# Nanobody variants against a bacterial GCN5-related N-acetyltransferase

The surface covered by the nanobody took in the N-terminal strand of the target, a bacterial GCN5-related N-acetyltransferase, along with one face of a helix and the loop that follows it. It mixed nonpolar side chains, including tryptophan, methionine and proline, with charged lysines and glutamates.

Target sequence: MVMEWKHLDYVISDDKSLINPAAVHGFLRTSYWAADRSLEIVQKSIENSLCFGVYLDGEQVGFARAVTDGATTAFLADVIIEQSHRGRGLGKKVVAAAMEHPQIAELTHILKTKDAHGLYEQFGFIRSEFMIKRR

Starting nanobody sequence: QWQLVESGGGLVQAGGSLRLSCTASGFTFSEKNMAWYRQTAGNEREWVAFIFDEGSTAYAKSVKGRFTISRDNAKNTVYLQMNSLKPEDTAVYYCATLRIFAGGRSRRHWGQGTPVTVSS

This is the structural model for those sequences.
């Protein structure tokens, strides 16, 4: 299913054929969590996830993905907007699109956040305990 | 109690138009995102259109350019204007909203549906 959302002059879409892996890799290099992720790993993560692109005039300027089995759980990851396009509500809108997506809206949603708890609580997230085994 | 009541369905010729309405009660409508879904016999419900609480919209590819979702928060009502109807648009149309319960669990709340038949 292909869904398209509009926000200002931007378009948000779940169409994976529109995702530019090189652009996503470039966005992620500016993140604290994925700066060293290879393009090959970025491509594989896109292939195996529900993905959302943010576009202005056909140019990709943002990204988000949900790792999901479509049945029990969705892990929201790699929410990122290109720096020059931040401060316009795009991050909140792409998260809203993911949370309301028909394939995952009723599943358990999980994410890890450093300091955006207030944003995600607006979508019904609650704090909980996790254990992490690092690579 | 949360209620969603659809109306405006009916029989229409291909190429024609219908406007569906969904009136909500039991929650603060202006704070909720709303959606339209449709269902043909023997199939799962299919998402059609979505409107955010602030008015931004999204559409399934099969209806983009032909259908328009809108809302009137003063009337607690969401609308689906359906133009250039095709026989494949024949379905029961449901409005829906996502309800978030204590503990963060969410469930889609549905109306009863309004049937639409598009004759060729």
């Amino acid at each position: 299913m292909v869904m398209e959302w509009k926000h200002l002059d931007y378009v948000i879409s779940d169409d994976k054929s529109l995702i530019n892996p090189a652009a996503v890799h470039g966005f992620l290099r500016t993140s604290y969590w994925a700066a060293d992720r290879s393009l090959e790993i970025v491509q594989k993560s896109i292939e195996n996830s529900l993905c959302f692109g943010v576009y202005l005039d056909g140019e990709q300027v943002g990204f988000a993905r949900a790792v999901t089995d479509g049945a029990t759980t969705a892990f929201l990851a790699d929410v990122i907007i290109e720096q020059s396009h931040r401060g316009r509500g795009l991050g909140k809108k792409v998260v809203a699109a993911a949370m309301e997506h028909p394939q995952i809206a009723e599943l358990t949603h999980i994410l890890k956040t450093k300091d955006a708890h207030g944003l995600y609580e607006q979508f019904g997230f609650i704090r909980s305990e996790f254990m992490i085994k690092r690579r | 109690q949360w209620q969603l009541v659809e109306s405006g369905g009916g029989l229409v010729q291909a190429g024609g138009s219908l406007r569906l309405s969904c009136t909500a009660s039991g929650f603060t409508f202006s704070e909720k995102n709303m959606a339209w879904y449709r269902q043909t016999a023997g199939n799962e419900r299919e998402w059609v259109a979505f409107i955010f609480d602030e008015g931004s919209t999204a559409y399934a590819k099969s209806v983009k350019g032909r259908f328009t979702i809108s809302r009137d928060n003063a009337k607690n009502t969401v609308y689906l204007q359906m133009n250039s109807l095709k026989p494949e648009d024949t379905a029961v149309y449901y409005c829906a909203t996502l309800r978030i319960f204590a503990g963060g669990r969410s469930r889609r709340h549905w109306g009863q549906g309004t049937p639409v038949t598009v004759s060729s």

All structures and binding effects described here were model predictions, and experiments might show something different. Residues were numbered sequentially along each chain, without an antibody numbering scheme. Every change was made in the binder, and each design was compared with its parent, the best design up to that point.

1. The change p.Phe52Tyr, in CDR2, ranked worse than the starting design and was not kept. In the parent, the binder's Phe52 lay against target Trp5, Lys93 and Ala96, spanning the strand and the helix. With tyrosine, the binder could not be placed reliably on the target, so there were no new contacts to compare. One possible reason was that this largely nonpolar site had little room for an added hydroxyl.

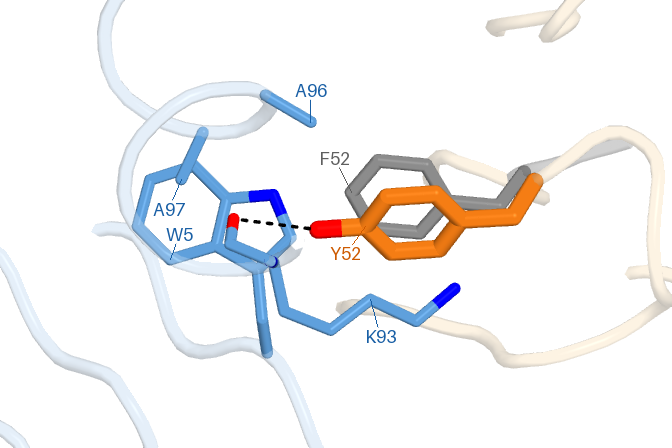
Close-up of p.Phe52Tyr, with the old side chain in gray, the new one in orange, and target Trp5, Lys93, Ala96 and Ala97 in blue. In every panel, a dashed line is a polar contact in that particular model; only those that persist from model to model count as bonds in the text.

2. Further along CDR2, p.Thr57Pro was predicted to be harmless but no better, and the parent stayed. Threonine and proline both only grazed target Glu4, Trp5 and Lys6. Elsewhere, the binder's Arg108 gained a salt bridge with target Glu106. Neither that pairing nor proline's restriction of the backbone showed up as a net benefit.

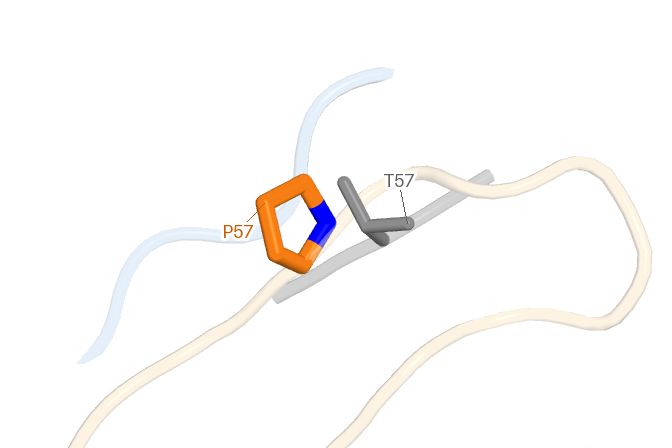
Close-up of p.Thr57Pro, with no target residue near enough to be drawn.

3. At the same position, p.Thr57Val ranked level with the parent and was not carried forward. Valine kept threonine's branched shape, with a methyl in place of the hydroxyl, and remained at the fringe of target Glu4, Trp5 and Lys6. The threonine hydroxyl therefore appeared to contribute little.

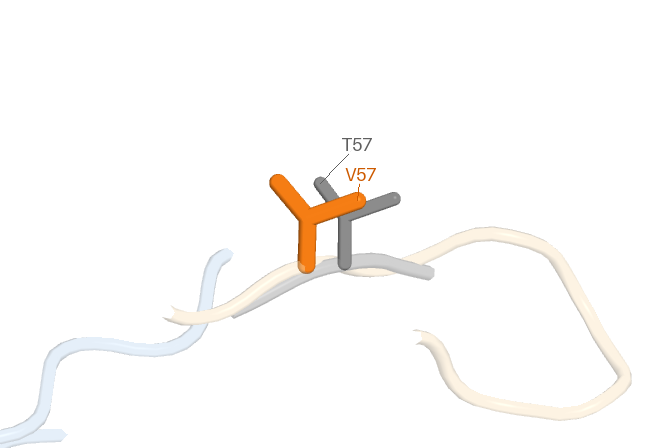
The binder's p.Thr57Val change, with no target residue in drawing range.

4. The calculation favored p.Ala58Gly, in CDR2, and this design became the parent. Alanine had rested on target Trp5, whereas glycine made only glancing contact with Glu4 and Trp5. The binder's Lys61 gained contact with target Val2, while its Ser106 lost a hydrogen bond to the backbone of target Ala105. Removing the methyl may have let this stretch of the binder settle more comfortably along the target's N-terminal strand.

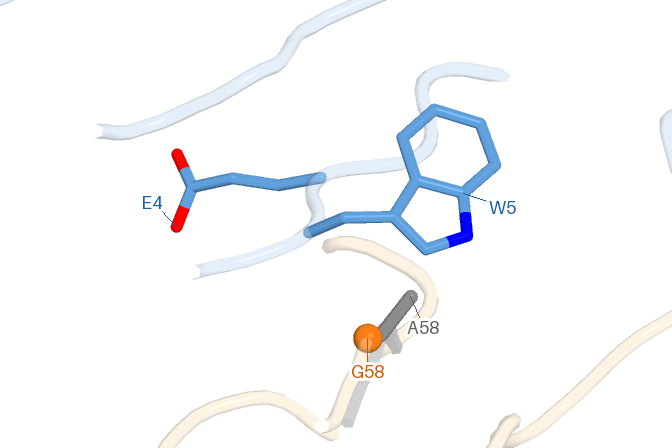
The site of p.Ala58Gly beside target Glu4 and Trp5.

5. The change p.Gly58Tyr ranked far worse, and Gly58 was retained. Glycine had only brushed target Glu4 and Trp5, and the tyrosine design gave no trustworthy bound arrangement to inspect. The order of glycine, then alanine, then tyrosine suggested that space beside the target strand was tight. Sparse contacts did not necessarily mean a cavity waiting to be filled.

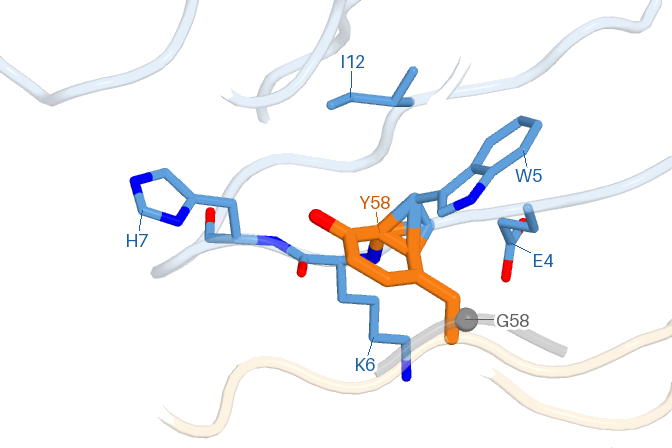
View of p.Gly58Tyr with target Glu4, Trp5, Lys6, His7 and Ile12.

6. In CDR2, p.Ser56Asp was strongly favored by the calculation and was carried forward. Serine had scarcely reached target Lys6, His7 and Lys93. Aspartate lay against both lysines, hydrogen-bonded to His7 and formed a salt bridge with Lys93. A carboxylate plausibly suited this basic patch because it supplied both an opposite charge and hydrogen-bond acceptors, engaging the strand and helix together.

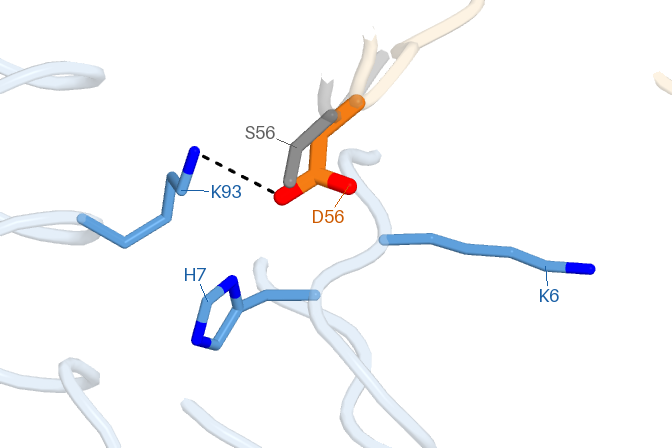
The change p.Ser56Asp among target Lys6, His7 and Lys93.

7. Adding a hydroxyl in CDR2 with p.Phe50Tyr was predicted to be very harmful, so the parent stood. Both rings contacted target Trp5 and Glu100. Tyrosine added a hydrogen bond to Glu100, and the binder's Arg108 gained contact with target Glu106. These gains did not explain the drop. Crowding, or the cost of taking polar groups out of water, may have outweighed the new bond.

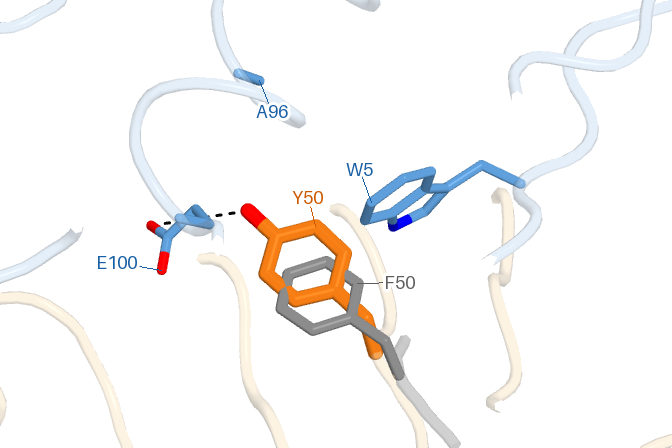
Close-up of p.Phe50Tyr with target Trp5, Ala96 and Glu100.

8. The CDR2 change p.Glu54Tyr was disfavored by the calculation and set aside. Glutamate's salt bridge with target Lys93 gave way to a hydrogen bond and packing against the same lysine. Contacts also disappeared between binder Trp47 and target Met1, binder Phe50 and target Trp5, and binder Phe52 and target Lys93. A bulky neutral ring seemed a poor substitute for the charge, and it may have unsettled the other aromatic residues.

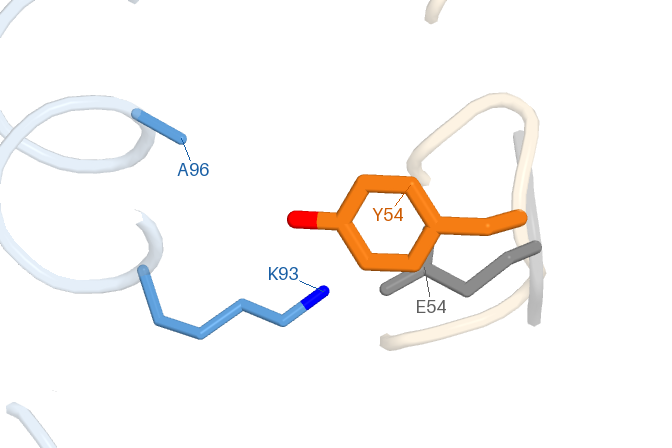
View of p.Glu54Tyr near target Lys93 and Ala96.

9. With p.Glu54Asp, the design ranked better and became the parent. Aspartate preserved the salt bridge with target Lys93, and the binder's Asp56 gained packing against target His7. Taken with the tyrosine result, this suggested that position 54 benefited from a negative charge. The shorter acid may have supplied it with less flexibility to lose on binding.

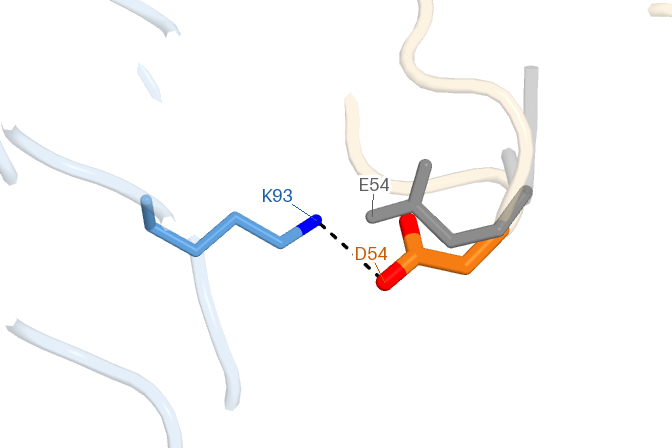
The change p.Glu54Asp beside target Lys93.

10. In CDR3, p.Arg108Tyr left the ranking essentially unchanged and was not adopted. Like arginine, tyrosine hydrogen-bonded to the backbone of target Glu100 and used its own backbone to bond with Glu106. It gave up the salt bridge with Glu100 but leaned on target Ala105 and Glu106. The binder's Asn33 gained packing against target Glu100, while its Asp56 lost packing against target Lys6 and His7. The gains and losses may have roughly cancelled.

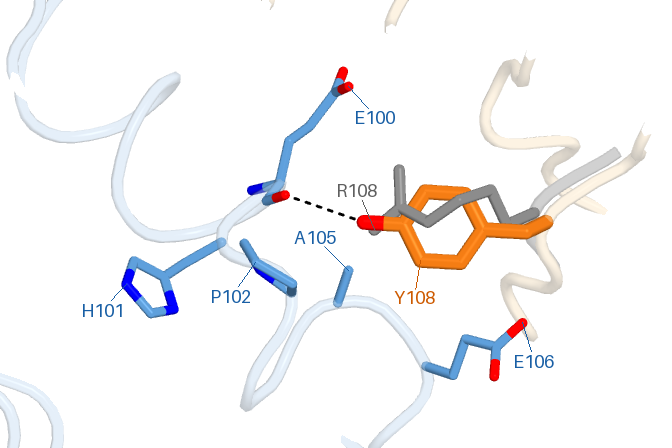
The site of p.Arg108Tyr with target Glu100, His101, Pro102, Ala105 and Glu106.

11. The neighboring change p.Arg107His ranked far worse, and arginine was kept. Both residues made only marginal contact with target Glu106. The binder's Arg108 lost its salt bridge with target Glu100, but the previous design had lost that bridge without penalty, so the contacts did not fully account for the result. Histidine is mostly uncharged at neutral pH, and weaker attraction to this acidic region was one possible cause.

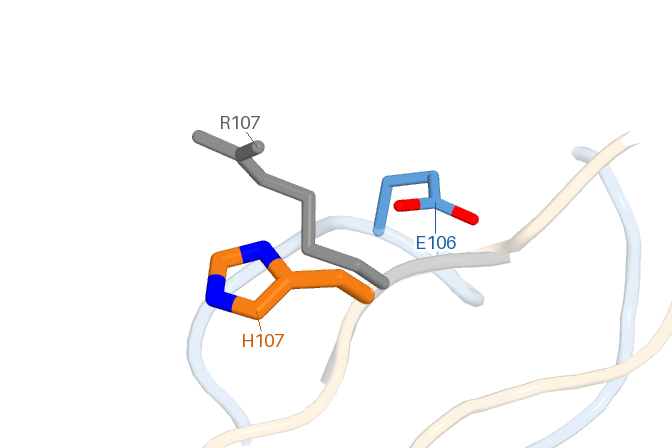
Close-up of p.Arg107His and target Glu106.

12. Back in CDR2, p.Phe50Leu was predicted to be helpful, and the design took over as parent. Phenylalanine had touched target Trp5 and Glu100, whereas leucine touched only Glu100. The binder's Asn33 and Asp56 gained packing against target Glu100 and Lys93, respectively, although its Trp47 lost contact with target Pro102. With leucine ahead of phenylalanine and tyrosine well behind, a smaller nonpolar side chain appeared to let the surrounding residues fit better.

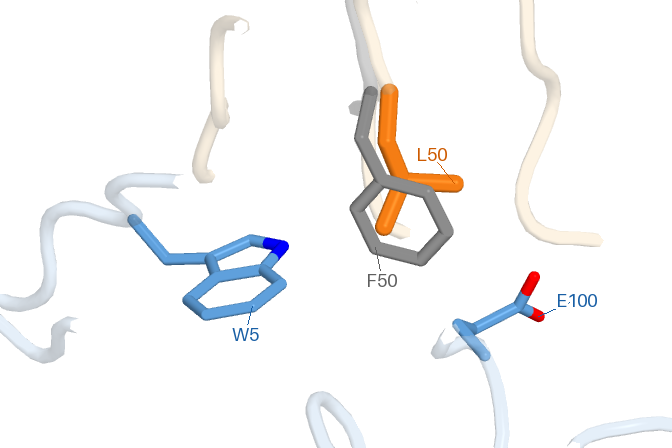
View of p.Phe50Leu with target Trp5 and Glu100.

13. The calculation was indifferent to p.Arg107Lys, and the parent was retained. In this parent, the binder's Arg107 hydrogen-bonded to the backbone of target Glu106, which lysine only skimmed. That bond thus seemed dispensable. Tolerance of lysine, set against the earlier penalty for histidine, pointed to a positive charge on a flexible side chain as the useful feature.

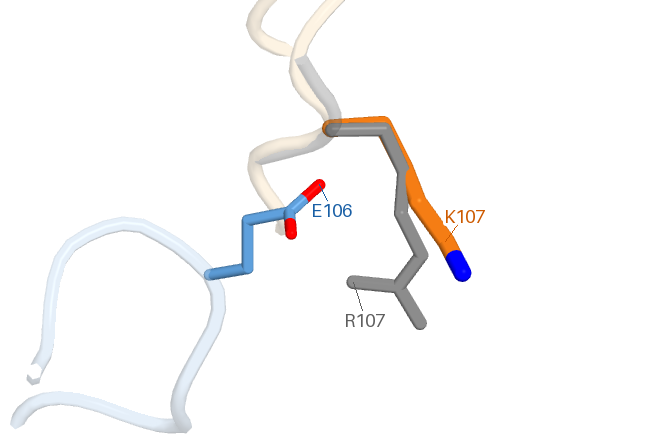
The change p.Arg107Lys near target Glu106.

14. In CDR2, p.Asp56Tyr was strongly disfavored by the calculation and was dropped. Tyrosine lay against target His7 and Lys93 but lacked aspartate's hydrogen bond to the former and salt bridge with the latter. The binder also shifted on the target. The ring apparently could not replace those polar interactions, and its bulk may have caused the movement.

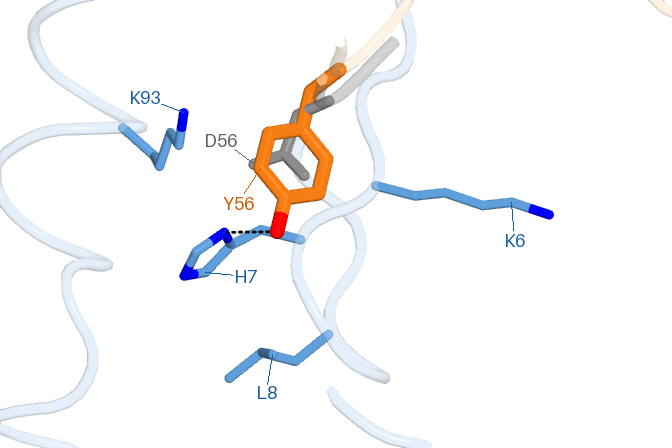
Close-up of p.Asp56Tyr with target Lys6, His7, Leu8 and Lys93.

15. At the same site, p.Asp56Gln ranked far worse, leaving Asp56 in place. Glutamine rested against target His7 without the hydrogen bond, and both the packing and the salt bridge with Lys93 were lost. Serine, tyrosine and glutamine had all ranked well below aspartate, which suggested that polarity alone was insufficient and that the negative charge mattered.

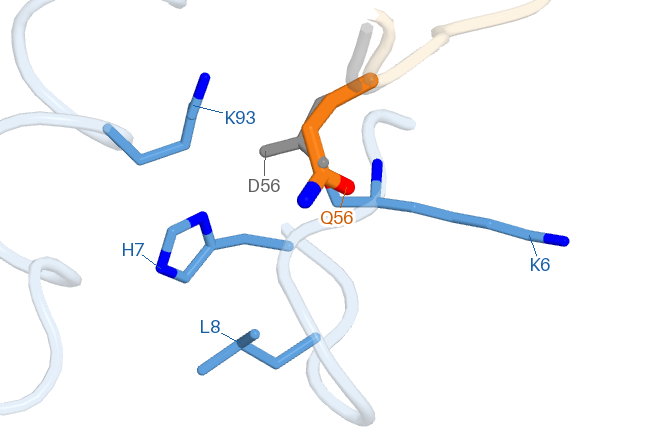
The site of p.Asp56Gln among target Lys6, His7, Leu8 and Lys93.

16. Removing a hydroxyl in CDR2 with p.Tyr59Phe was predicted to be neutral, and the parent stayed. With either residue, the binder's main chain hydrogen-bonded to that of target Glu4. The binder's Trp47 regained contact with target Pro102, with no evident benefit. The hydroxyl probably mattered little because this position engaged the target through its backbone.

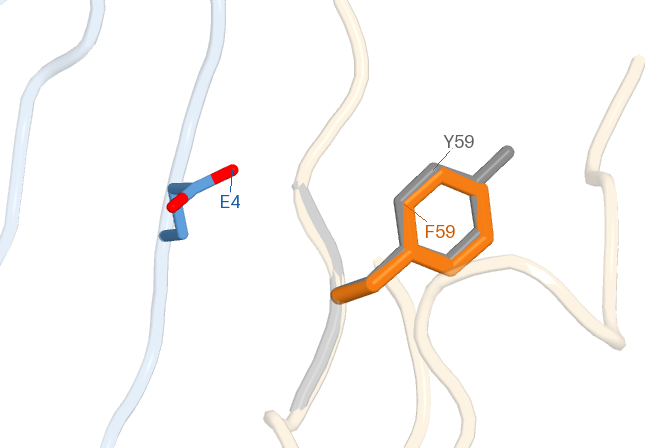
View of p.Tyr59Phe beside target Glu4.

17. The CDR2 change p.Thr57Gln ranked about the same as the parent and was not kept. In this parent, the binder's Thr57 formed a main-chain hydrogen bond with the backbone of target Lys6, and glutamine preserved it. Together with the earlier proline and valine designs, this suggested that the side chain at position 57 had little influence.

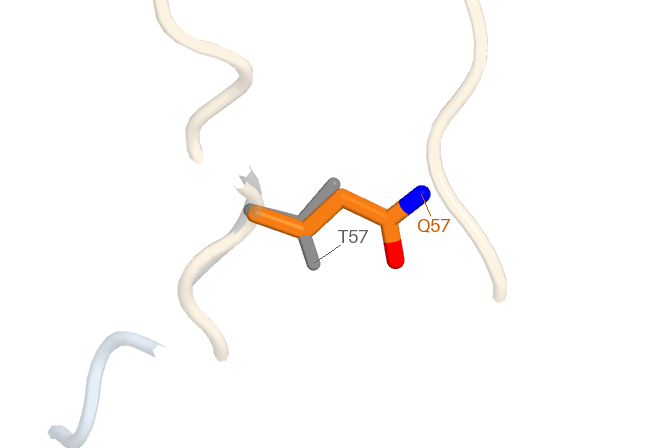
Close-up of p.Thr57Gln, with no target residue close enough to appear.

The best design overall was design 12, which carried p.Phe50Leu + p.Glu54Asp + p.Ser56Asp + p.Ala58Gly. It ranked far better than the starting nanobody, and its interface was predicted with confidence.

Final nanobody sequence: QWQLVESGGGLVQAGGSLRLSCTASGFTFSEKNMAWYRQTAGNEREWVALIFDDGDTGYAKSVKGRFTISRDNAKNTVYLQMNSLKPEDTAVYYCATLRIFAGGRSRRHWGQGTPVTVSS

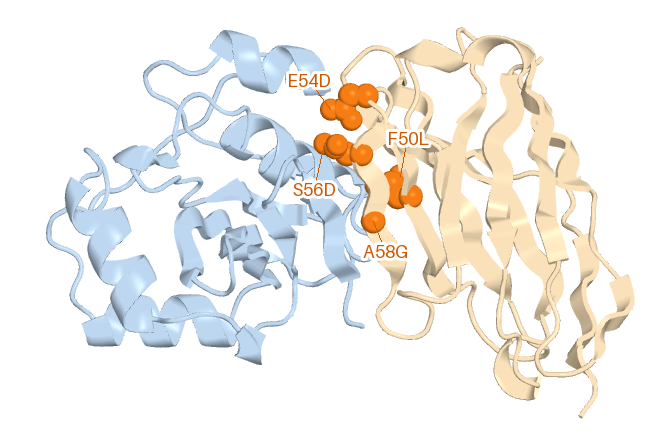
The whole final complex, with the target in pale blue, the binder in pale orange and the side chains that differ from the start as orange spheres.

Against this target, the predictions favored a binder with a compact, acidic CDR2. Aspartates at binder positions 54 and 56 paired with target Lys93, and Asp56 also hydrogen-bonded to target His7. Glycine was preferred at position 58, within a stretch where binder residues 57, 59 and 61 bonded backbone to backbone with target Lys6, Glu4 and Val2. The side chains tried at 57 and 59 made little difference. Among the nonpolar positions, the preferred residues were leucine at 50, against target Glu100, and phenylalanine at 52, against target Trp5, Lys93 and Ala96.

In CDR3, the predictions favored arginine or lysine at position 107 near target Glu106, while position 108 accepted arginine or tyrosine. The modelled interface also included binder Asn33 and Leu98 at target Glu100, binder Tyr37 at target Pro102, and binder Trp47 and Lys64 along the target's N-terminus, although none of these was varied. The changes to avoid, by the calculation, were tyrosine at 50, 52, 54, 56 or 58, loss of the negative charge at 54 or 56, and histidine at 107.